The site on this target, a HAMP domain-containing sensor histidine kinase from Sutterella wadsworthensis, posed a mixed chemical problem. A strand offered backbone hydrogen bonds, a proline-rich loop displayed scattered hydrophobic side chains, and charges of both signs lay among them. A binder had to cover the nonpolar surfaces without leaving the polar groups unpartnered.

Target sequence: MRQPLTSASLYAEGLARQIRHGSADPDRMAKIADRIADETQRASEIVERVRAYAKGRRLERSVLSAADVMQSAVRLWRGQSMRDFPLWVLVPKSAAHISANAFELELVFVNLLKNAAEAAQAAWAADESSGKPKPVNLTKAPDVLVGSGPMVAFTAEVIGSSVVFMVADSGKPLSDEALLRIEAGSSQPQAGSSQKSNGLGLGLAIVRSIVEACFGAITFGRTDLNPRLTGLAVRVALPLVSTSQSGRTETDVSIPVPHEPAAESAQSLPKDPKDPSK

Starting binder, a 74-residue minibinder: MEKIRLMIEIKGKVYEFPYNPEIKEKGYKVLREAIEKLENGELSLDDIDIYYKTDSGGKMFLPVTRVFEGVLNE

All structures and binding outcomes here came from prediction, and none was measured.

In the starting model, binder Lys59 and Phe61 paired backbone to backbone with target Val89 and Leu87. The binder's second helix lay against target Asp84 and the loop from Lys132 to Leu138, while its Asp49 formed salt bridges with target Arg78 and Arg83. Each design placed one mutation in the parent, meaning the best binder up to that point.

The first design carried Ile48Val, in the binder's third strand, where isoleucine only grazed target Arg83. The mutation seemed inconsequential for predicted binding. Valine brushed target Arg78 and Arg83, and the missing methyl group had probably buried little surface.

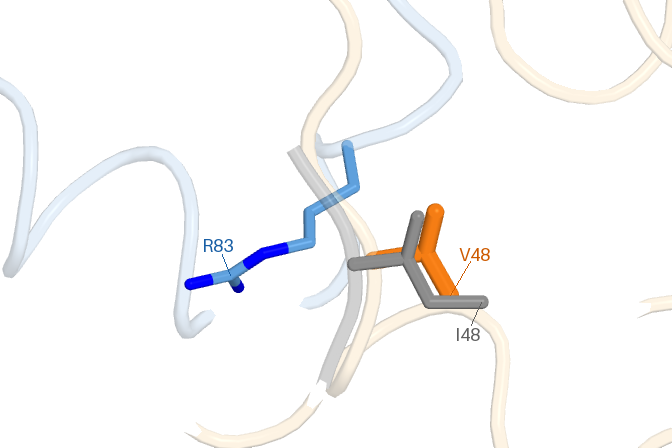
Ile48Val is shown near target Arg83, with the old side chain in gray, the new one in orange and target residues in blue. Throughout, dashed lines are the polar contacts of just the one model drawn; some don't hold up in repeat predictions, and the text doesn't count them.

Lys59Val altered the fourth strand, where the lysine's backbone was hydrogen-bonded to that of target Val89. Introduced into the parent, it produced a predicted gain in binding and was carried forward. The strand pairing persisted, binder Pro63 now packed against target Asp84, and binder Arg66 gained hydrogen bonds to the backbone of target Lys134 and Ser148. Valine branches at its beta carbon and favors an extended backbone, so it may have steadied the strand and helped seat the residues beyond it.

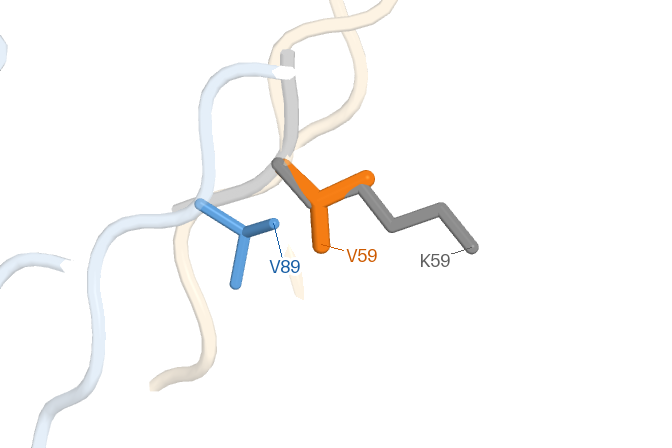
Lys59Val is shown beside target Val89.

Gly57Leu added a side chain to the same strand, at a glycine that barely reached target Val89 and Val91. The variant was judged likely to bind about as well as the parent, which was retained. It adopted a different pose, with the leucine against target Ile206. That new hydrophobic contact belonged to another arrangement of the complex and brought no evident net benefit.

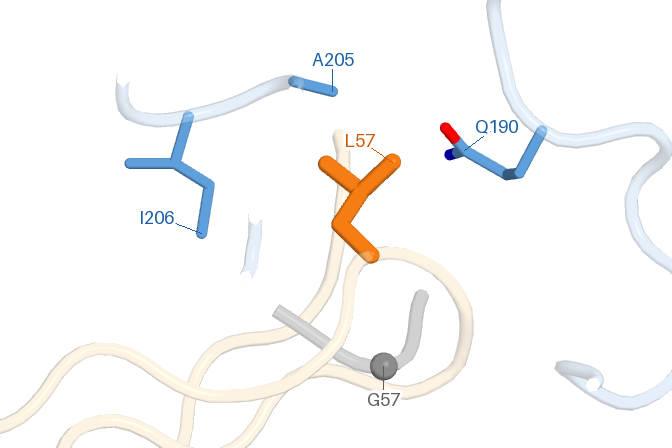
Gly57Leu is shown with target Gln190, Ala205 and Ile206, the old binder laid onto the new pose.

Leu31Trp enlarged a residue of the first helix that made only glancing contact with target Leu138. The prediction was for weaker binding than the parent's. Tryptophan did pack against Leu138, and binder Met60 reached target Pro86, but the pose shifted. Binder Tyr28 lost its own contact with Leu138, and binder Arg66 lost its bond to target Ser148. The bulky indole may have displaced a neighbor that already covered this patch.

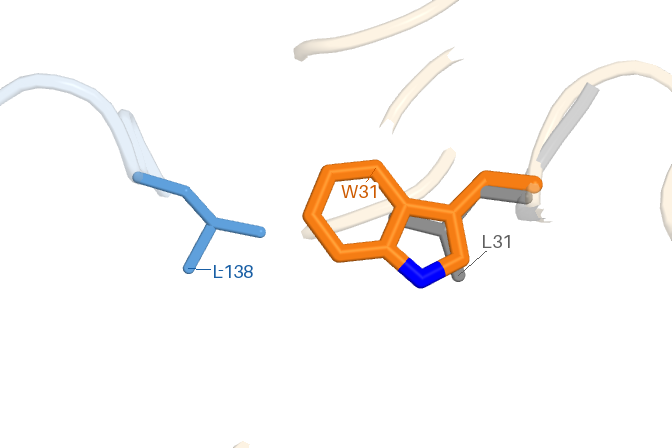
Leu31Trp is shown beside target Leu138, the old binder laid onto the new pose.

Ile48Thr put a polar residue in place of the isoleucine that skimmed target Arg83. Computationally, this design bound comparably to the parent and did not replace it. Threonine made the same faint contact. Together with the valine result, this suggested a peripheral position that tolerated smaller beta-branched residues, polar or not.

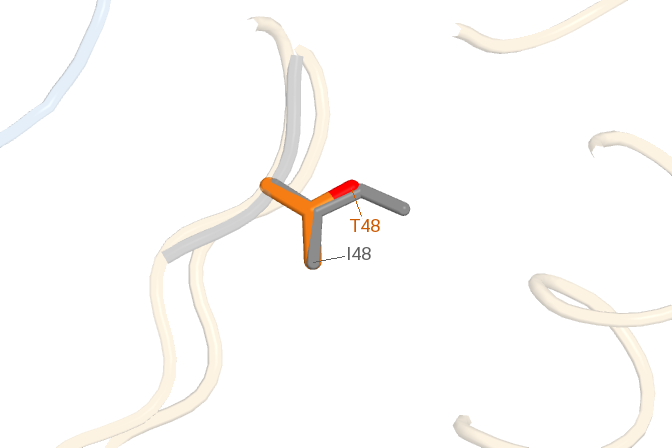
Ile48Thr is shown with the old binder laid onto the new pose and no target residue close enough to be drawn.

Tyr28Arg replaced an aromatic residue of the first helix that rested on target Leu138 and Thr139. It appeared unfavorable to binding in the model. Arginine found no lasting partner on the target, and in the shifted pose binder Tyr19 left target Pro142, although binder Met60 met target Val146. A flexible, charged side chain was probably a poor substitute for a flat ring over a leucine.

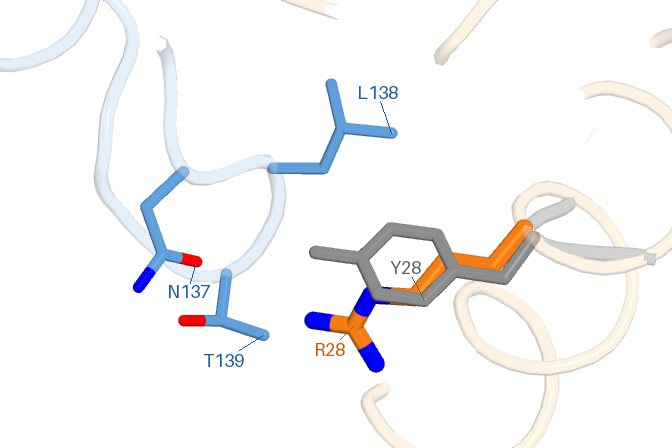
Tyr28Arg is shown with target Asn137, Leu138 and Thr139, the old binder laid onto the new pose.

Glu74Tyr changed the binder's C-terminal residue, which lay just within reach of target Asn137. It produced no net change in computed binding and was set aside. The tyrosine made no persistent contact with the target, perhaps because a chain end is too mobile to hold a ring in place.

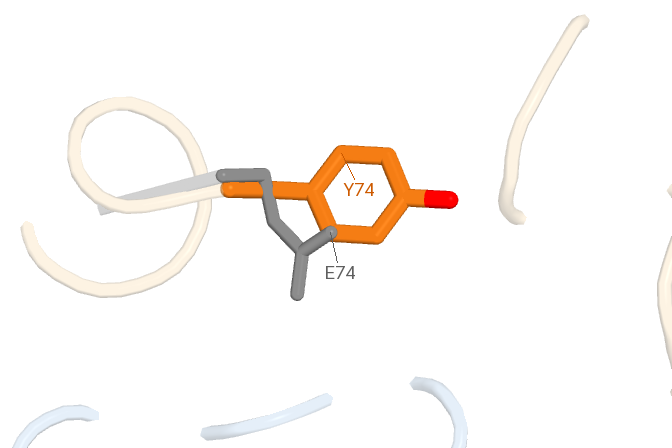
Glu74Tyr is shown with the old binder laid onto the new pose and no target residue near enough to appear.

Val59Leu lengthened the side chain of the strand residue paired with target Val89. This variant was expected to bind less avidly than the parent. The backbone pairing survived, but the pose shifted. Binder Leu45 and Tyr52 gained hydrogen bonds to target Arg83 and Leu138, respectively, while binder Tyr19 lost target Pro142 and binder Arg66 lost target Ser148. Leucine is hydrophobic but lacks the beta branch, which suggested that valine's advantage lay in its shape.

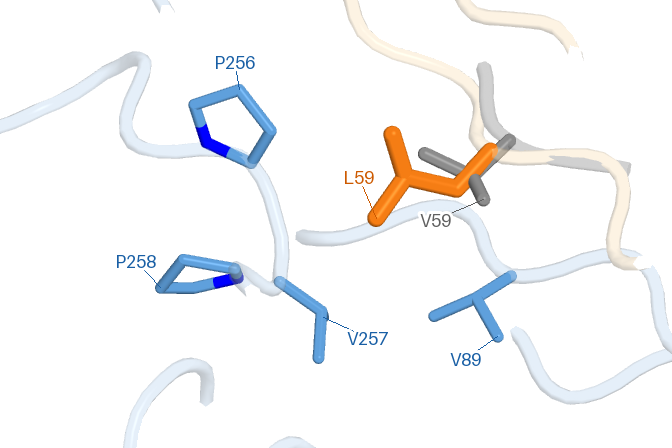
Val59Leu is shown with target Val89, Pro256, Val257 and Pro258, the old binder laid onto the new pose.

Glu69Gln neutralized a residue of the second helix that formed a salt bridge with target Lys132 and lay against target Pro135. The computed binding call was essentially unchanged, and the parent stood. The pose shifted, and glutamine kept the proline contact without the salt bridge. That ion pair was probably worth little, as is common where water competes for both charges.

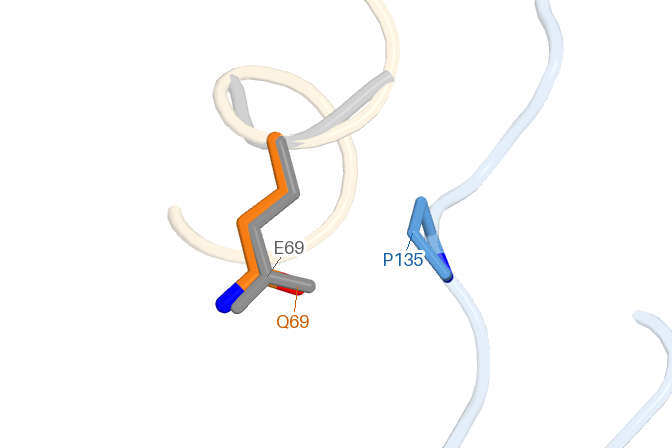
Glu69Gln is shown beside target Pro135, the old binder laid onto the new pose.

Arg66Val shortened a well-connected residue of the same helix. The arginine packed against target Pro133 and Val136, hydrogen-bonded to the backbone of target Lys134 and Ser148, and paired its own backbone with that of Val136. Computationally, the variant bound unfavorably compared with the parent. Valine packed against target Pro135 and Val136 but made none of those hydrogen bonds, and binder Tyr19 lost its bond to target Lys140 as the pose moved. New contacts from binder Leu45 and Asp46 to target Arg83, and from binder Met60 to target Leu87, did not compensate. The loop apparently suited a long side chain able to donate hydrogen bonds to its carbonyls.

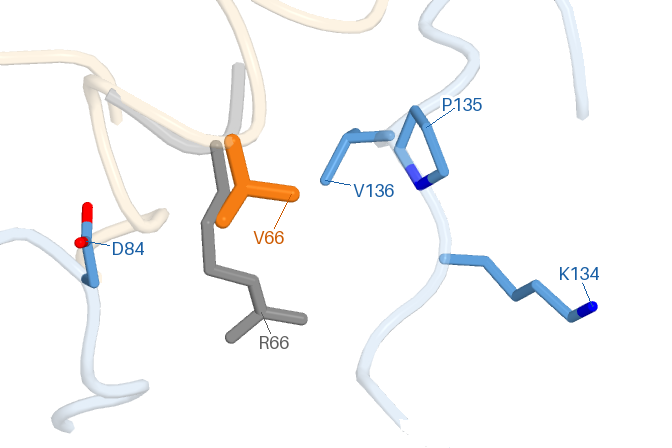
Arg66Val is shown with target Asp84, Lys134, Pro135 and Val136, the old binder laid onto the new pose.

Val59Ala trimmed the valine opposite target Val89 to a methyl group. Placed in the parent, it seemed unfavorable to predicted binding. The strand bond again held while the pose shifted. Binder Tyr52 and Leu62 picked up target Leu138 and Val144, respectively, but binder Arg66 lost its bonds to target Lys134 and Ser148, and binder Tyr19 left target Pro142. With both a larger and a smaller side chain falling short, valine's preference for strands remained the likeliest explanation.

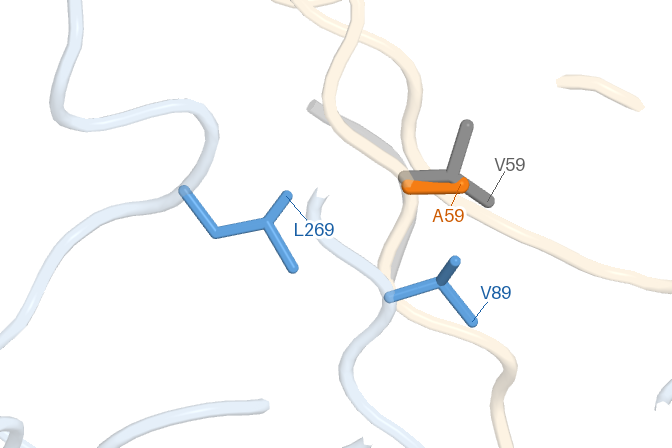
Val59Ala is shown with target Val89 and Leu269, the old binder laid onto the new pose.

Leu62Ile rearranged a loop side chain that lightly touched target Arg83, Val136 and Leu138. It produced no net change in modelled binding and was not kept. Isoleucine packed against Val136, but binder Pro63 lost its contact with that same residue, so the mutation probably just traded one contact for another.

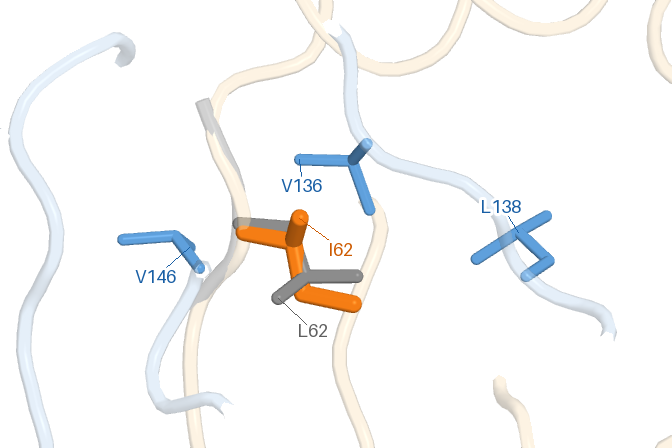
Leu62Ile is shown with target Val136, Leu138 and Val146.

Val59Asp brought a negative charge to the position that shared a backbone hydrogen bond with target Val89. The variant was predicted to bind far less avidly than the parent. No reliable pose emerged, so its contacts could not be read. Aspartate is a poor strand former and is costly to shield from water, and either property could have undermined the pairing.

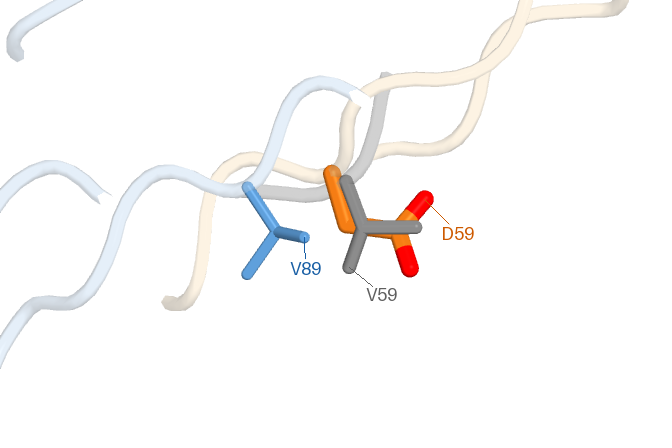
Val59Asp is shown beside target Val89, the variant laid onto the earlier design's pose.

Val64Leu fell at the start of the second helix, where the valine's backbone was hydrogen-bonded to target Asp84. The predicted binding improved, and this design became the parent. Leucine kept the bond, and a shift in pose brought binder Met60 against target Pro86 and Leu87. The leucine gained no contact of its own, so the benefit may have been conformational, since leucine fits a helix more readily than valine does.

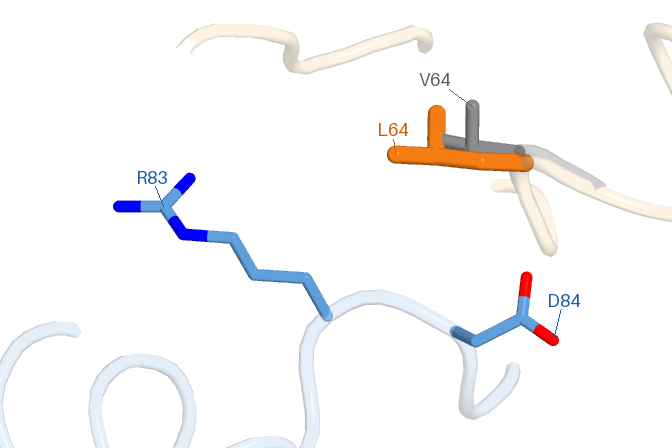
Val64Leu is shown with target Arg83 and Asp84, the old binder laid onto the new pose.

Tyr28Arg was then tried in the new parent, where the tyrosine still covered target Leu138 and Thr139. In the computation, the variant bound unfavorably compared with that parent. Arginine again had no stable contact, the pose moved, and binder Arg66 lost its packing on target Val136 and its bond to target Ser148. The same result in both backgrounds strengthened the inference that the ring helped anchor the binder.

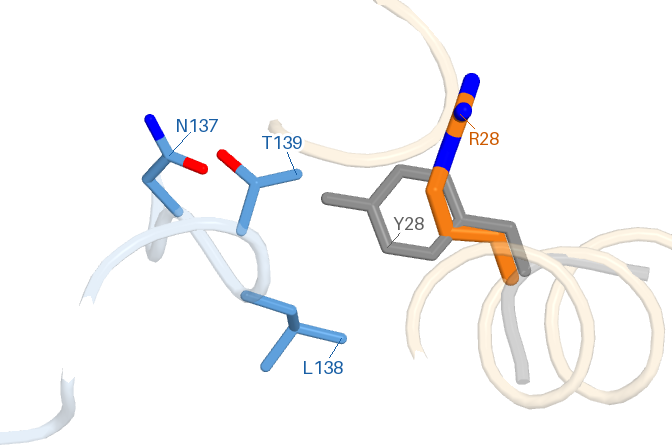
Tyr28Arg is shown with target Asn137, Leu138 and Thr139.

Tyr51Phe removed the hydroxyl from a residue in the third strand that had no consistent contact with the target. It appeared unfavorable to computed binding. Phenylalanine made no steady contact either, yet the pose shifted, binder Met60 came off target Pro86 and Leu87, and binder Arg66 lost its bond to target Ser148. The contacts did not explain why the hydroxyl mattered, though a role within the binder's own fold was possible.

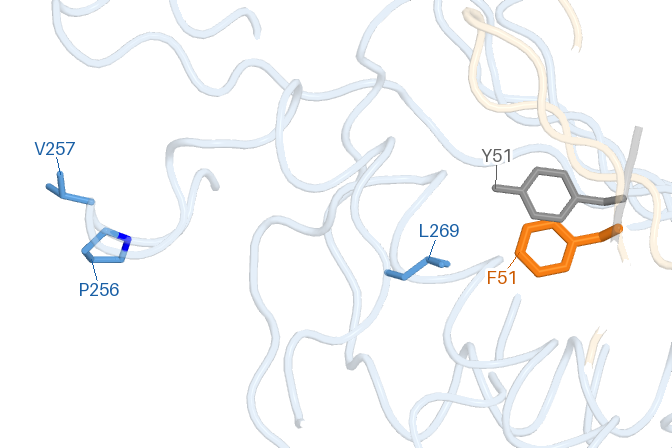
Tyr51Phe is shown with target Pro256, Val257 and Leu269.

Leu64Pro placed a ring at the start of the second helix, where the leucine's backbone was bonded to target Asp84. Introduced into the parent, it produced a predicted gain in binding and was adopted. Proline has no amide hydrogen to donate, and in the shifted pose it packed against Asp84 instead. Proline is often favorable at the beginning of a helix, so it may have fixed the local backbone in a useful shape. The progression from valine through leucine to proline fitted that conformational reading.

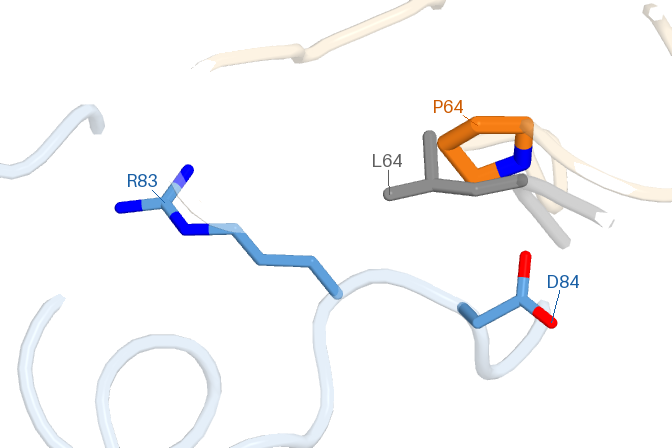
Leu64Pro is shown with target Arg83 and Asp84, the old binder laid onto the new pose.

That design was the best overall. It differed from the start by Lys59Val and Val64Pro, the latter reached by way of leucine. It was predicted to bind far better than the starting binder, with a confidently modelled interface.

Final binder sequence: MEKIRLMIEIKGKVYEFPYNPEIKEKGYKVLREAIEKLENGELSLDDIDIYYKTDSGGVMFLPPTRVFEGVLNE

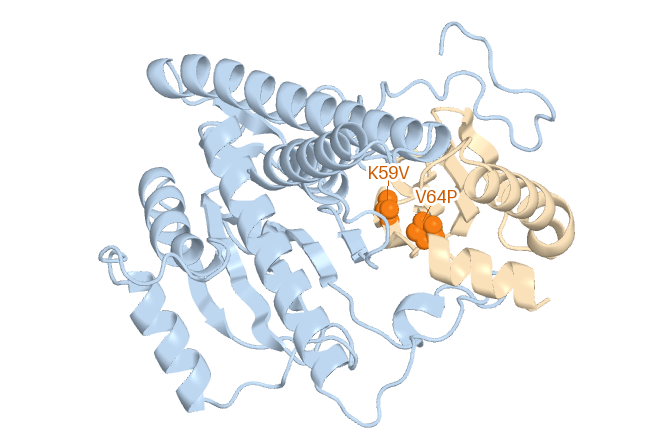
The whole final complex is shown with the target in pale blue, the binder in pale orange and the side chains that differ from the start as orange spheres.

The predictions favored a binder that paired a strand with target Leu87 and Val89, with valine at binder position 59 and proline at 64, beside target Asp84. They also favored an aromatic ring at binder position 28 over target Leu138, arginine at 66 to reach the backbone of target Lys134 and Ser148, and tyrosine at 51.

Other binder residues helped carry the final interface but were never varied. Phe61 packed against target Val74, Arg78, Leu87 and Val89, and Met60 against target Trp88, Val144 and Leu145. Thr65 bonded to target Asp84, Asp49 paired with target Arg78 and Arg83, and Tyr19 bonded to the target backbone from Thr139 to Ala141.

The mutations tried at binder positions 48, 57, 62, 69 and 74 made little predicted difference. The models argued against leucine, alanine and especially aspartate at 59, arginine at 28, tryptophan at 31, valine at 66 and phenylalanine at 51. Overall, they favored residues that appeared to suit the binder's local backbone, while added bulk brought no gain merely by touching the target.